# Substitutions in a nanobody against a Eubacteriales DNA-binding protein

Target, a DNA-binding protein from Eubacteriales (possibly one domain of it): MQRIRTIDKAYDELKAKDPETAISRHLVRQMVKQGVVPSLPSGNKRLVDVDVLEERIRKIVTGGTIE

Starting nanobody: QVQLQESGGGLVQAGGSLRLSCAASGSTSSIFYTGWYRQAPGKEREFVAGIFIDGTTVYADSVKGRFTISRDNAKNTVYLQMNSLKPEDTAVYYCAVLLATGGYPTSPDAEPYTYWGQGTQVTVSS

The predicted pose of the binder on its target:
């Protein structure tokens, strides 16, 4: 089952999985707002796939060059 | 399009310090993340340090406490301060940037771009 969440809930799951993460709620919102992470509209909120969010963060850090 | 130029590499004795610079030119207003990477001969390129648009920094475990990444937005330049250098830090150091597309993408397969510099050699002698 894909983990489709609002931005805030997606951050909550990211933080729960890695409590020491340097990634902030504000940064996740910026990633969505600036097109770094794909999202879908749902009413006045946006939905993200948490697995895609985590993968995109890893790709950003690695420079997109690691399989 | 963005072009990156690394500088500040050189030869230094173990325990010494160097400061690398990554100067960006072109369409720099959309830079979301700048990262430093390194590659020693015969090894895979590895992450060193990175800085996000909001100032959040991340470091590889092997450099925490010795290296510091910082940014000067007025100069479009990101720095890597390298202290307590060891021979195993010897490598070509590259910077790379990820650009944001601006606005909400409508497809989950949309991906941001990453641009790479040419590299600067750091050699740490014992």
């Amino acid at each position: 089952m894909q983990r489709i969440r609002t931005i805030d809930k997606a951050y909550d799951e990211l933080k729960a999985k890695d409590p020491e993460t340097a990634i902030s709620r504000h940064l996740v919102r910026q990633m969505v707002k600036q097109g770094v992470v794909p999202s879908l509209p749902s009413g006045n909120k946006r939905l993200v796939d948490v697995d895609v969010l985590e993968e995109r963060i890893r790709k950003i850090v690695t420079g997109g060059t690691i399989e | 399009q963005v072009q990156l130029q690394e500088s500040g590499g050189g030869l230094v004795q173990a325990g010494g310090s160097l400061r690398l610079s990554c100067a960006a030119s072109g369409s720099t207003s959309s830079i979301f993340y700048t990262g430093w990477y390194r590659q020693a001969p015969g090894k895979e390129r590895e992450f060193v340090a990175g800085i996000f648009i909001d100032g959040t920094t991340v470091y590889a475990d092997s450099v925490k406490g010795r290296f510091t990444i910082s940014r000067d937005n007025a100069k479009n330049t990101v720095y890597l301060q390298m202290n307590s250098l060891k021979p195993e830090d010897t490598a070509v150091y590259y910077c790379a940037v990820l650009l944001a597309t601006g606005g909400y993408p409508t497809s989950p397969d949309a991906e941001p771009y990453t641009y790479w510099g040419q590299g600067t050699q750091v050699t740490v002698s014992s």

The site is largely helical. The nanobody's CDR1, CDR2 and framework cover a hydrophobic patch formed by target I23, L27, M31, V36, I60 and V61, while CDR3 runs along target Q34 and G35 and reaches R56 and K59. Numbering is sequential along each chain, without an antibody scheme.

All structures and binding effects here come from prediction, not laboratory testing. Each trial makes substitutions in the incumbent, the best nanobody so far, and is compared with it.

## Trial 1: F52->M, A100->S, Y104->E

In CDR2, F52 rests on target I23, L27 and I60. In CDR3, A100 touches target Q34, and Y104 lies against target V32, K33 and R46. Can you order F52->M, A100->S and Y104->E without worrying about losing binding?

No, predicted binding drops sharply, and no reliable pose emerges. Removing both aromatic rings may cost too much buried surface, though the three effects cannot be separated.

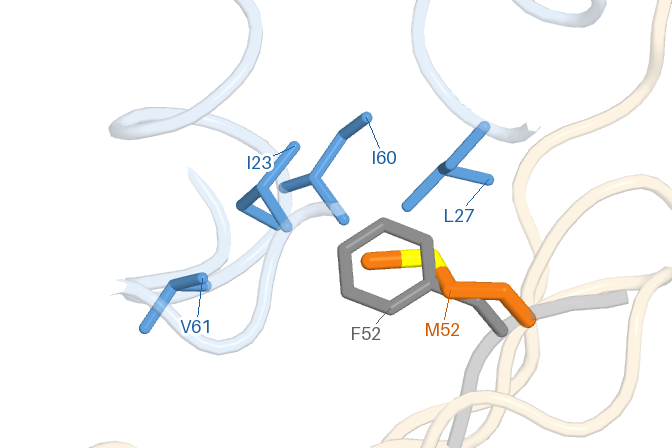
F52->M beside target I23, L27, I60 and V61, with the old side chain gray, the new one orange and target residues blue. Each close-up shows one of several predicted models, with close polar atoms joined by dashes; a bond that most other predictions lack is treated as absent in the text.

## Trial 2: Y33->E, D54->Y, A100->S

Y33 in CDR1 covers target I60 and V61, D54 in CDR2 touches target L27, and A100 meets target Q34. Do Y33->E, D54->Y and A100->S damage the interface?

Yes, binding is predicted to suffer badly. The variant cannot be placed with confidence. One plausible cause is glutamate's charge, which is costly to bury against hydrophobic side chains.

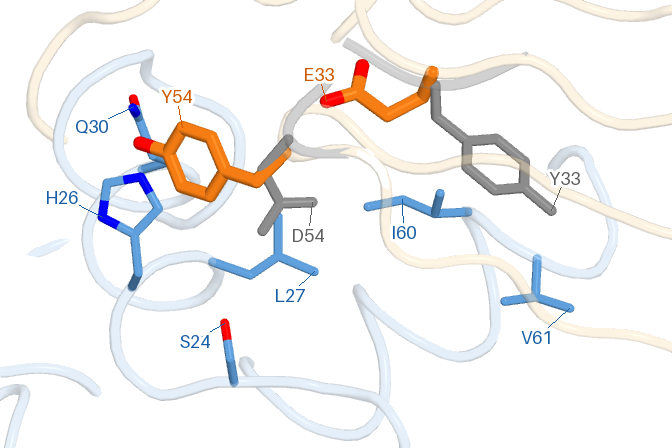
D54->Y and Y33->E, laid onto the earlier pose, near target L27, I60 and V61.

## Trial 3: P105->W, P108->E, T114->Y

Within CDR3, P105 touches target G35, P108 grazes target P38 and R56, and T114 has no lasting contact. Do P105->W, P108->E and T114->Y leave binding intact?

Yes, and predicted binding improves, making this the incumbent. W105 spreads across target G35 through P38 and onto R56, while its backbone hydrogen-bonds to that of target S39. Y114 lies on target I60 and G63 and hydrogen-bonds to the backbone of K59 and I60. E108 makes no stable contact, so the gain probably comes from the aromatics covering more surface.

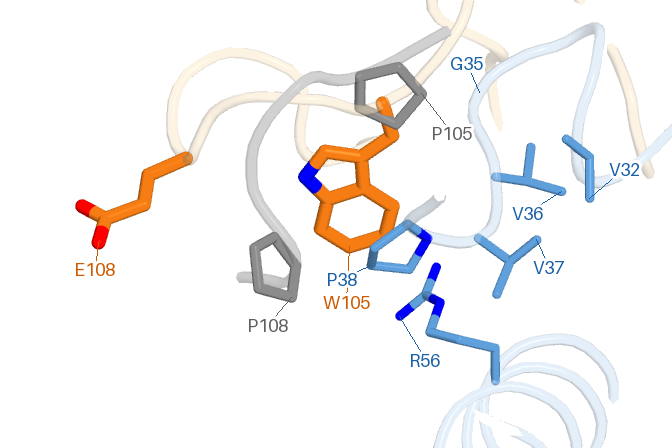
P105->W and P108->E near target G35, V36, V37, P38 and R56.

## Trial 4: S30->N, I53->F

Neither S30 in CDR1 nor I53 in CDR2 touches the target consistently. What is the expected binding outcome of S30->N with I53->F?

Probably improved binding, and both are carried forward. F53 settles on target L27 and Q30, whereas N30 still finds no partner. The binder's F52 gains target M31, although its D54 and W116 lose target L27 and G63, respectively. The ring's longer reach toward the hydrophobic patch is the likelier explanation.

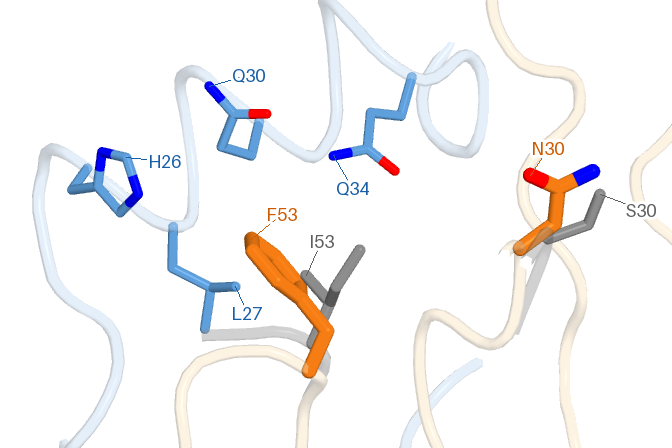
I53->F and S30->N near target H26, L27, Q30 and Q34.

## Trial 5: F32->L, Y114->I

F32 in CDR1 nestles among target L27, Q30, M31, Q34 and V36. Y114 covers target I60 and G63 and hydrogen-bonds to the I60 backbone. Are F32->L and Y114->I bad news for binding?

Yes, the prediction is very bad news, with no dependable pose and no new incumbent. Both replacements are hydrophobic, but they probably fill the space less well than rings, and isoleucine has no hydroxyl to offer.

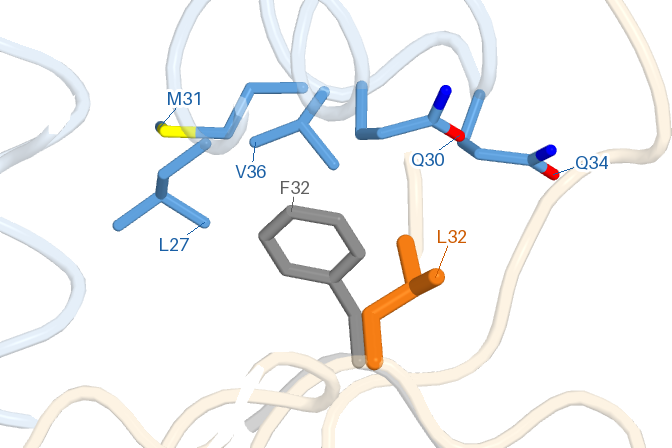
F32->L among target L27, Q30, M31, Q34 and V36.

## Trial 6: G102->D, Y113->F

In CDR3, G102 forms a backbone hydrogen bond with target Q34, and Y113 has no regular contact. How should the variant with G102->D and Y113->F rank against the incumbent?

Far below it in predicted binding. D102 loses the bond and only brushes Q34, F113 stays clear of the target, and the binder's F52 leaves target M31. Glycine may permit a backbone shape or close approach that a side chain obstructs.

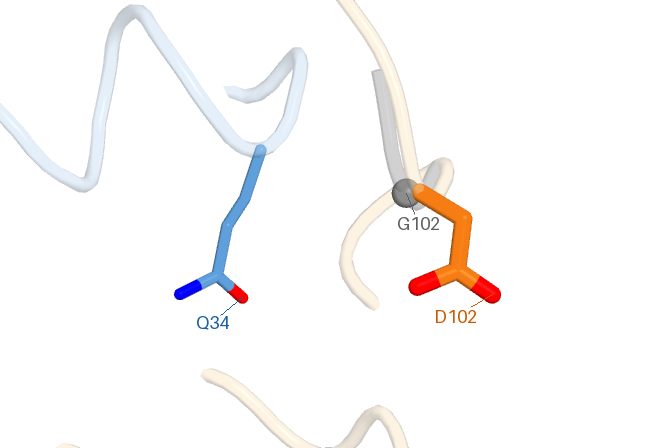
G102->D beside target Q34.

## Trial 7: L98->Q, T101->I

In CDR3, L98 sits on target V36 and I60, and T101 hydrogen-bonds to the backbone of target Q34. Can you order L98->Q and T101->I without fear for binding?

Yes, predicted binding improves, and this becomes the incumbent. Q98 gives up V36 but keeps I60 and hydrogen-bonds to target R56. I101 rests on target G35 and pairs its backbone with Q34 and G35.

Elsewhere, the binder's G103 and Y37 gain hydrogen bonds to the backbone of target Q34 and I60, respectively, and its E111 forms a salt bridge with R56, while F52 loses I60. The richer polar network may explain the gain, but neither substitution can be credited alone.

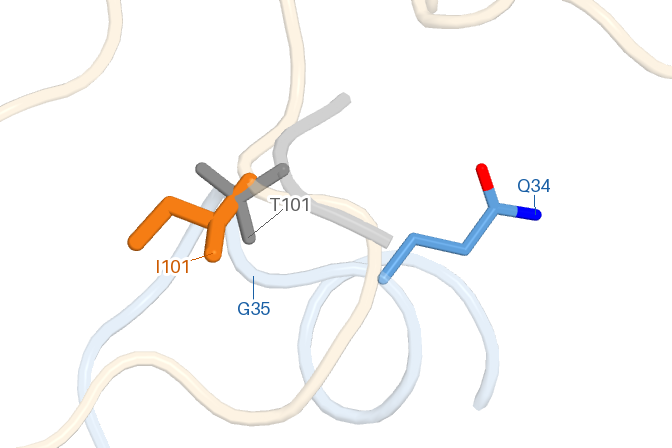
T101->I beside target Q34 and G35.

## Trial 8: F53->Y, Y104->R

F53 lies on target L27 and Q30, and Y104 on target V32, K33 and R46. Do F53->Y and Y104->R harm the interface?

Yes, predicted binding suffers greatly. Y53 keeps its contacts and adds a hydrogen bond to target H26, but R104 merely skims target P38 and S39. The binder's Q98 and G103 lose their hydrogen bonds, although P112 gains target K59. CDR3 appears to be dislodged without the ring at 104, perhaps more so with a positive charge near K33 and R46.

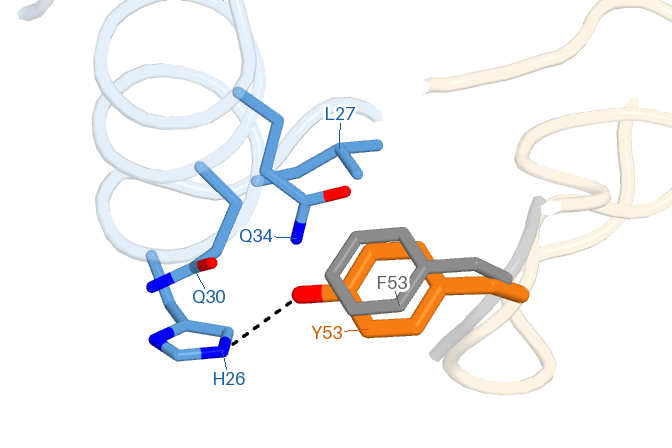
F53->Y near target H26, L27, Q30 and Q34.

## Trial 9: Y33->L, A100->G

Y33 covers target I60 and V61 and now also hydrogen-bonds to the V61 backbone. A100 touches target Q34. Do Y33->L and A100->G leave binding intact?

No, they severely impair predicted binding. L33 retains only I60, and G100 scarcely reaches the target. The binder's Y37, F52 and T56 lose contacts too. Tyrosine probably supplies both reach and a polar anchor that leucine lacks, and an extra glycine may loosen CDR3.

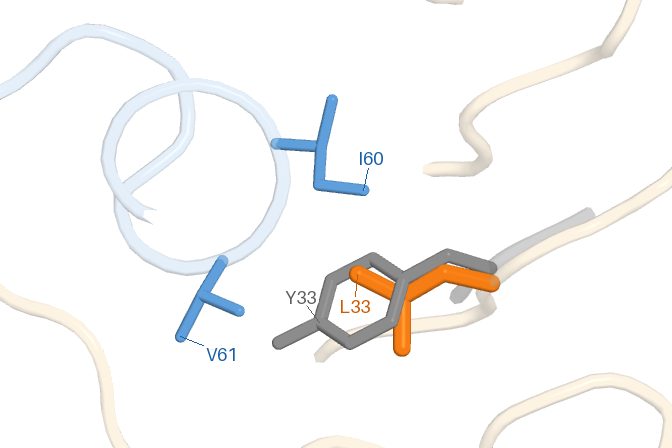
Y33->L beside target I60 and V61.

## Trial 10: F32->L, Y104->R

F32 sits in its hollow around target M31 and V36, while Y104 meets target V32, K33 and R46. What outcome is expected from F32->L with Y104->R?

Probably much diminished binding, as the model finds no convincing pose. Each substitution has already appeared in a losing variant, which casts suspicion on both without isolating either.

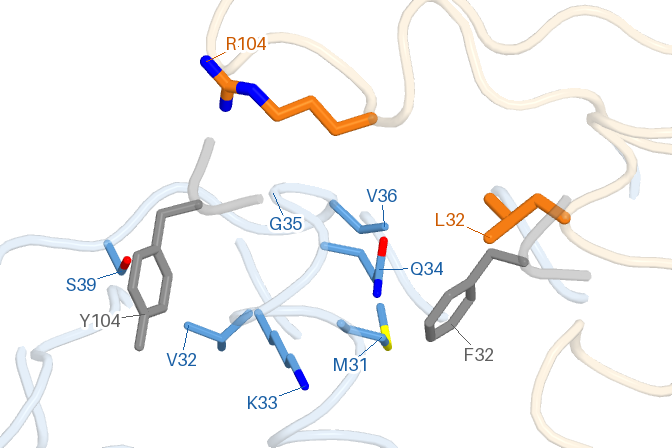
F32->L and Y104->R near target M31, V32, K33 and V36.

## Trial 11: Y33->L, F53->I, T56->V

Y33 holds target I60 and V61, F53 covers target L27 and Q30, and T56 in CDR2 touches target A22 and L27. Are Y33->L, F53->I and T56->V bad news for binding?

Yes, predicted binding falls steeply. L33 again keeps only I60, I53 just grazes Q30, and V56 loses steady contact. The binder's Y37 loses hydrogen bonds to target V61 and G63, and F52 loses target I23. The shorter side chains at 33 and 53 seem to leave the patch poorly covered.

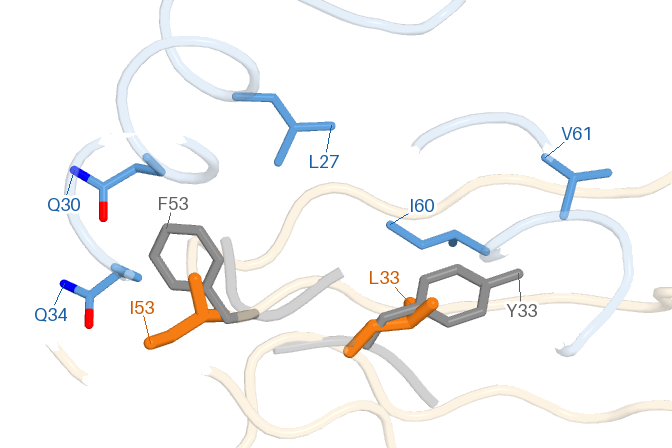
F53->I and Y33->L near target L27, Q30, I60 and V61.

## Trial 12: Y33->N, G102->H

Y33 lies across target I60 and V61, and G102 pairs with the backbone of target Q34. Where should Y33->N with G102->H rank against the incumbent?

Far below it in the prediction, which yields no trustworthy pose. Asparagine can hydrogen-bond but lacks tyrosine's length and broad face, and histidine may crowd the loop.

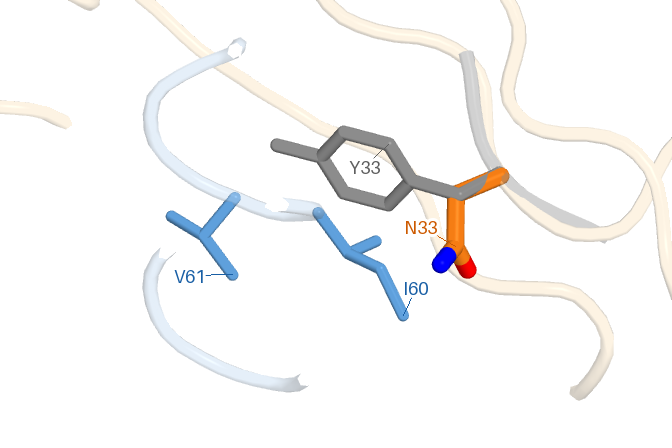
Y33->N, laid onto the earlier pose, beside target I60 and V61.

## Trial 13: F53->W, G103->H

F53 touches target L27 and Q30, and G103 in CDR3 pairs with the backbone of target Q34 and G35. Can you order F53->W and G103->H without risking binding?

No, a large drop is predicted. W53 keeps only Q30, and H103 bonds only to G35. The binder's Y33 loses its hydrogen bond to target V61, and F52 slips off that residue. The added bulk may shift the whole nanobody.

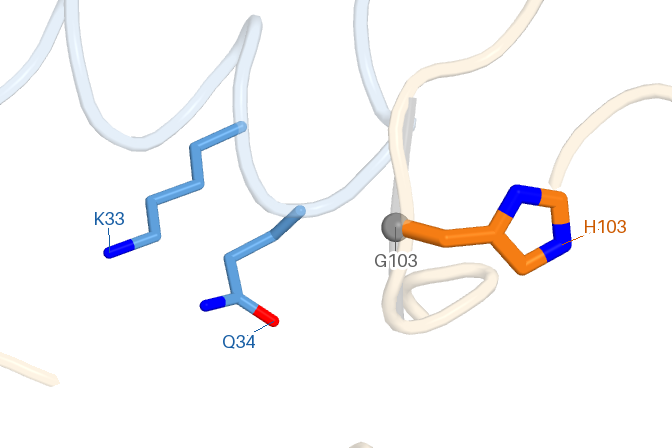
G103->H near target K33 and Q34.

## Trial 14: F52->I, Y104->F

F52 now contacts target I23, L27, M31 and V61, and Y104 contacts target V32, K33 and R46. Do F52->I and Y104->F damage the interface?

Yes, predicted binding suffers heavily, and the pose becomes uncertain. Isoleucine, like methionine earlier, may fail to match a flat ring at 52. F104 keeps its ring, but the missing hydroxyl could also matter.

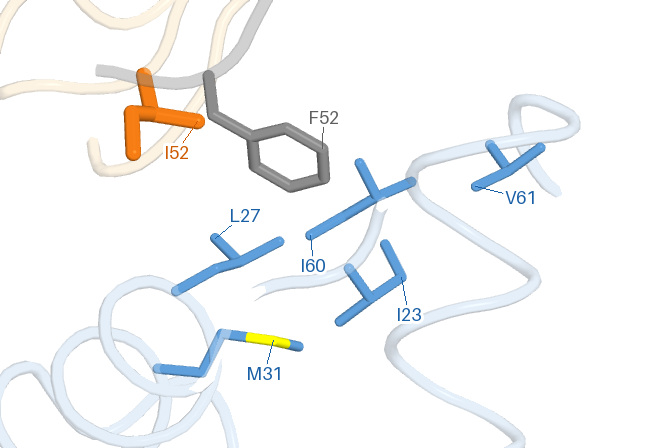
F52->I among target I23, L27, M31, I60 and V61.

## Trial 15: Y33->D, F53->P, T57->S

Y33 covers target I60 and V61, F53 covers target L27 and Q30, and T57 in CDR2 lightly brushes target A22. Do Y33->D, F53->P and T57->S leave binding intact?

No, predicted binding is drastically impaired, with no credible pose. Aspartate brings charge to the hydrophobic patch, and proline may distort CDR2 as well as removing an aromatic contact.

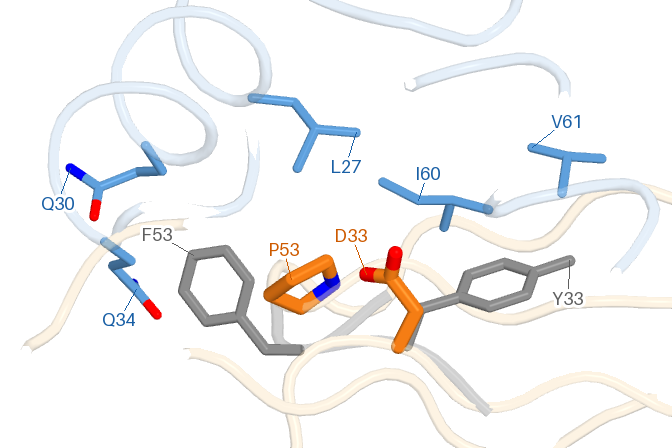
Y33->D and F53->P, laid onto the earlier pose, near target L27, Q30, I60 and V61.

## Trial 16: F32->M, T56->V

F32 fits among target L27, Q30, M31, Q34 and V36, and T56 touches target A22 and L27. What is the expected outcome of F32->M with T56->V?

Probably far weaker binding, since no pose is well supported. Methionine, like leucine, may lack the shape this hollow needs, though losing the threonine hydroxyl could contribute.

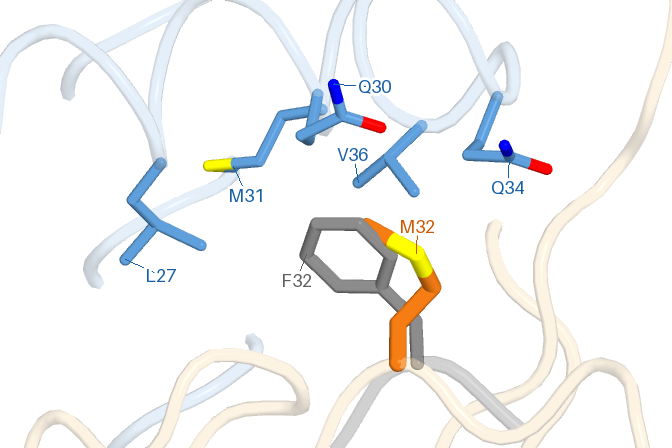
F32->M among target L27, Q30, M31, Q34 and V36.

## Trial 17: V58->I, P112->I

V58 in CDR2 only skims target A22 and V61, as P112 in CDR3 does target G35, V36 and R56. Are V58->I and P112->I bad news for binding?

Yes, the predicted loss is large. I58 presses on V61 and I112 on R56, but the binder's Y33 loses its hydrogen bond to V61, F52 leaves V61, and E111 loses its salt bridge to R56. The new contacts appear to displace more useful ones.

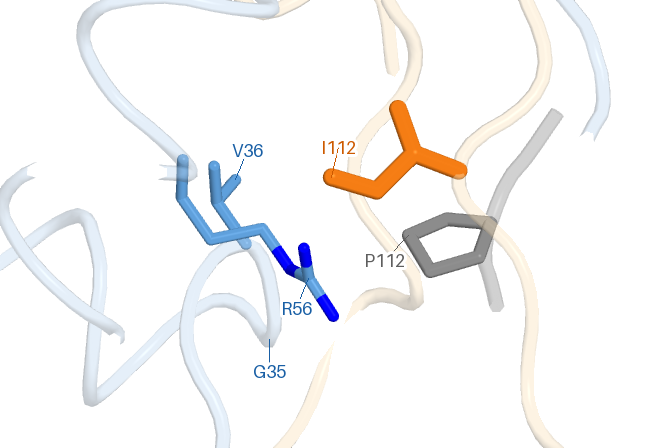
P112->I near target G35, V36 and R56.

## Trial 18: V58->L, G103->S

V58 sits at the fringe of target A22 and V61, and G103 pairs with the backbone of target Q34 and G35. How should V58->L with G103->S rank against the incumbent?

Below it in predicted binding. L58 reaches V61, and the binder's E111 gains packing against target R56, but S103 loses the Q34 bond. The binder's Y33 and Y37 lose hydrogen bonds to target V61 and G63, respectively, and F52 leaves V61. Even modest additions may crowd these positions.

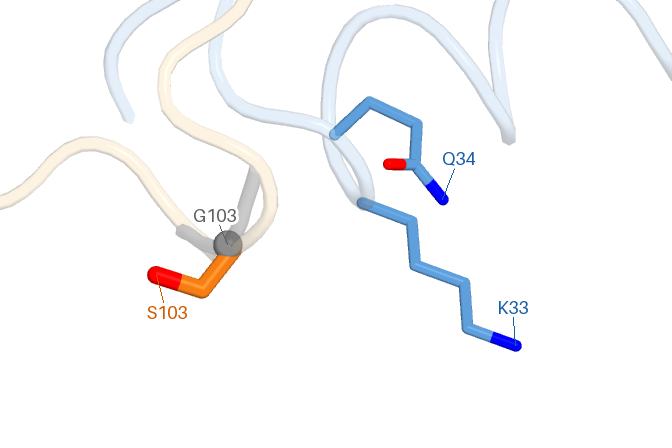
G103->S near target K33 and Q34.

## The resulting design and what the target favors

The best design comes from trial 7 and carries S30->N, I53->F, L98->Q, T101->I, P105->W, P108->E and T114->Y. Its modelled interface is confident, and it is predicted to bind far better than the starting nanobody.

Its sequence: QVQLQESGGGLVQAGGSLRLSCAASGSTSNIFYTGWYRQAPGKEREFVAGIFFDGTTVYADSVKGRFTISRDNAKNTVYLQMNSLKPEDTAVYYCAVQLAIGGYWTSEDAEPYYYWGQGTQVTVSS

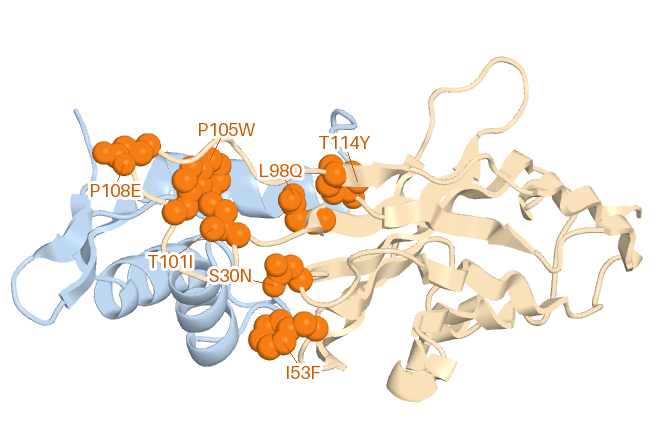
The final complex, with the target pale blue, the binder pale orange and side chains that differ from the start as orange spheres.

Because substitutions always came in groups, preferences at single positions are inferences. The predictions favor aromatic cover over the target's hydrophobic patch: phenylalanine at binder positions 32, 52 and 53 around target L27 and M31, and tyrosine at 33, 37 and 114, where a ring can pack while hydrogen-bonding to the backbone between target I60 and G63. Framework F47 adds cover on target V61.

In CDR3, they favor I101, G102 and G103 pairing with the backbone of target Q34 and G35, followed by Y104 against target V32, K33 and R46 and a broad W105 over target G35 through P38. Polar Q98 and acidic E111 suit target R56.

They disfavor replacing these rings with aliphatic or charged side chains, giving binder positions 102 and 103 any side chain, and adding bulk at 58 that competes for target V61.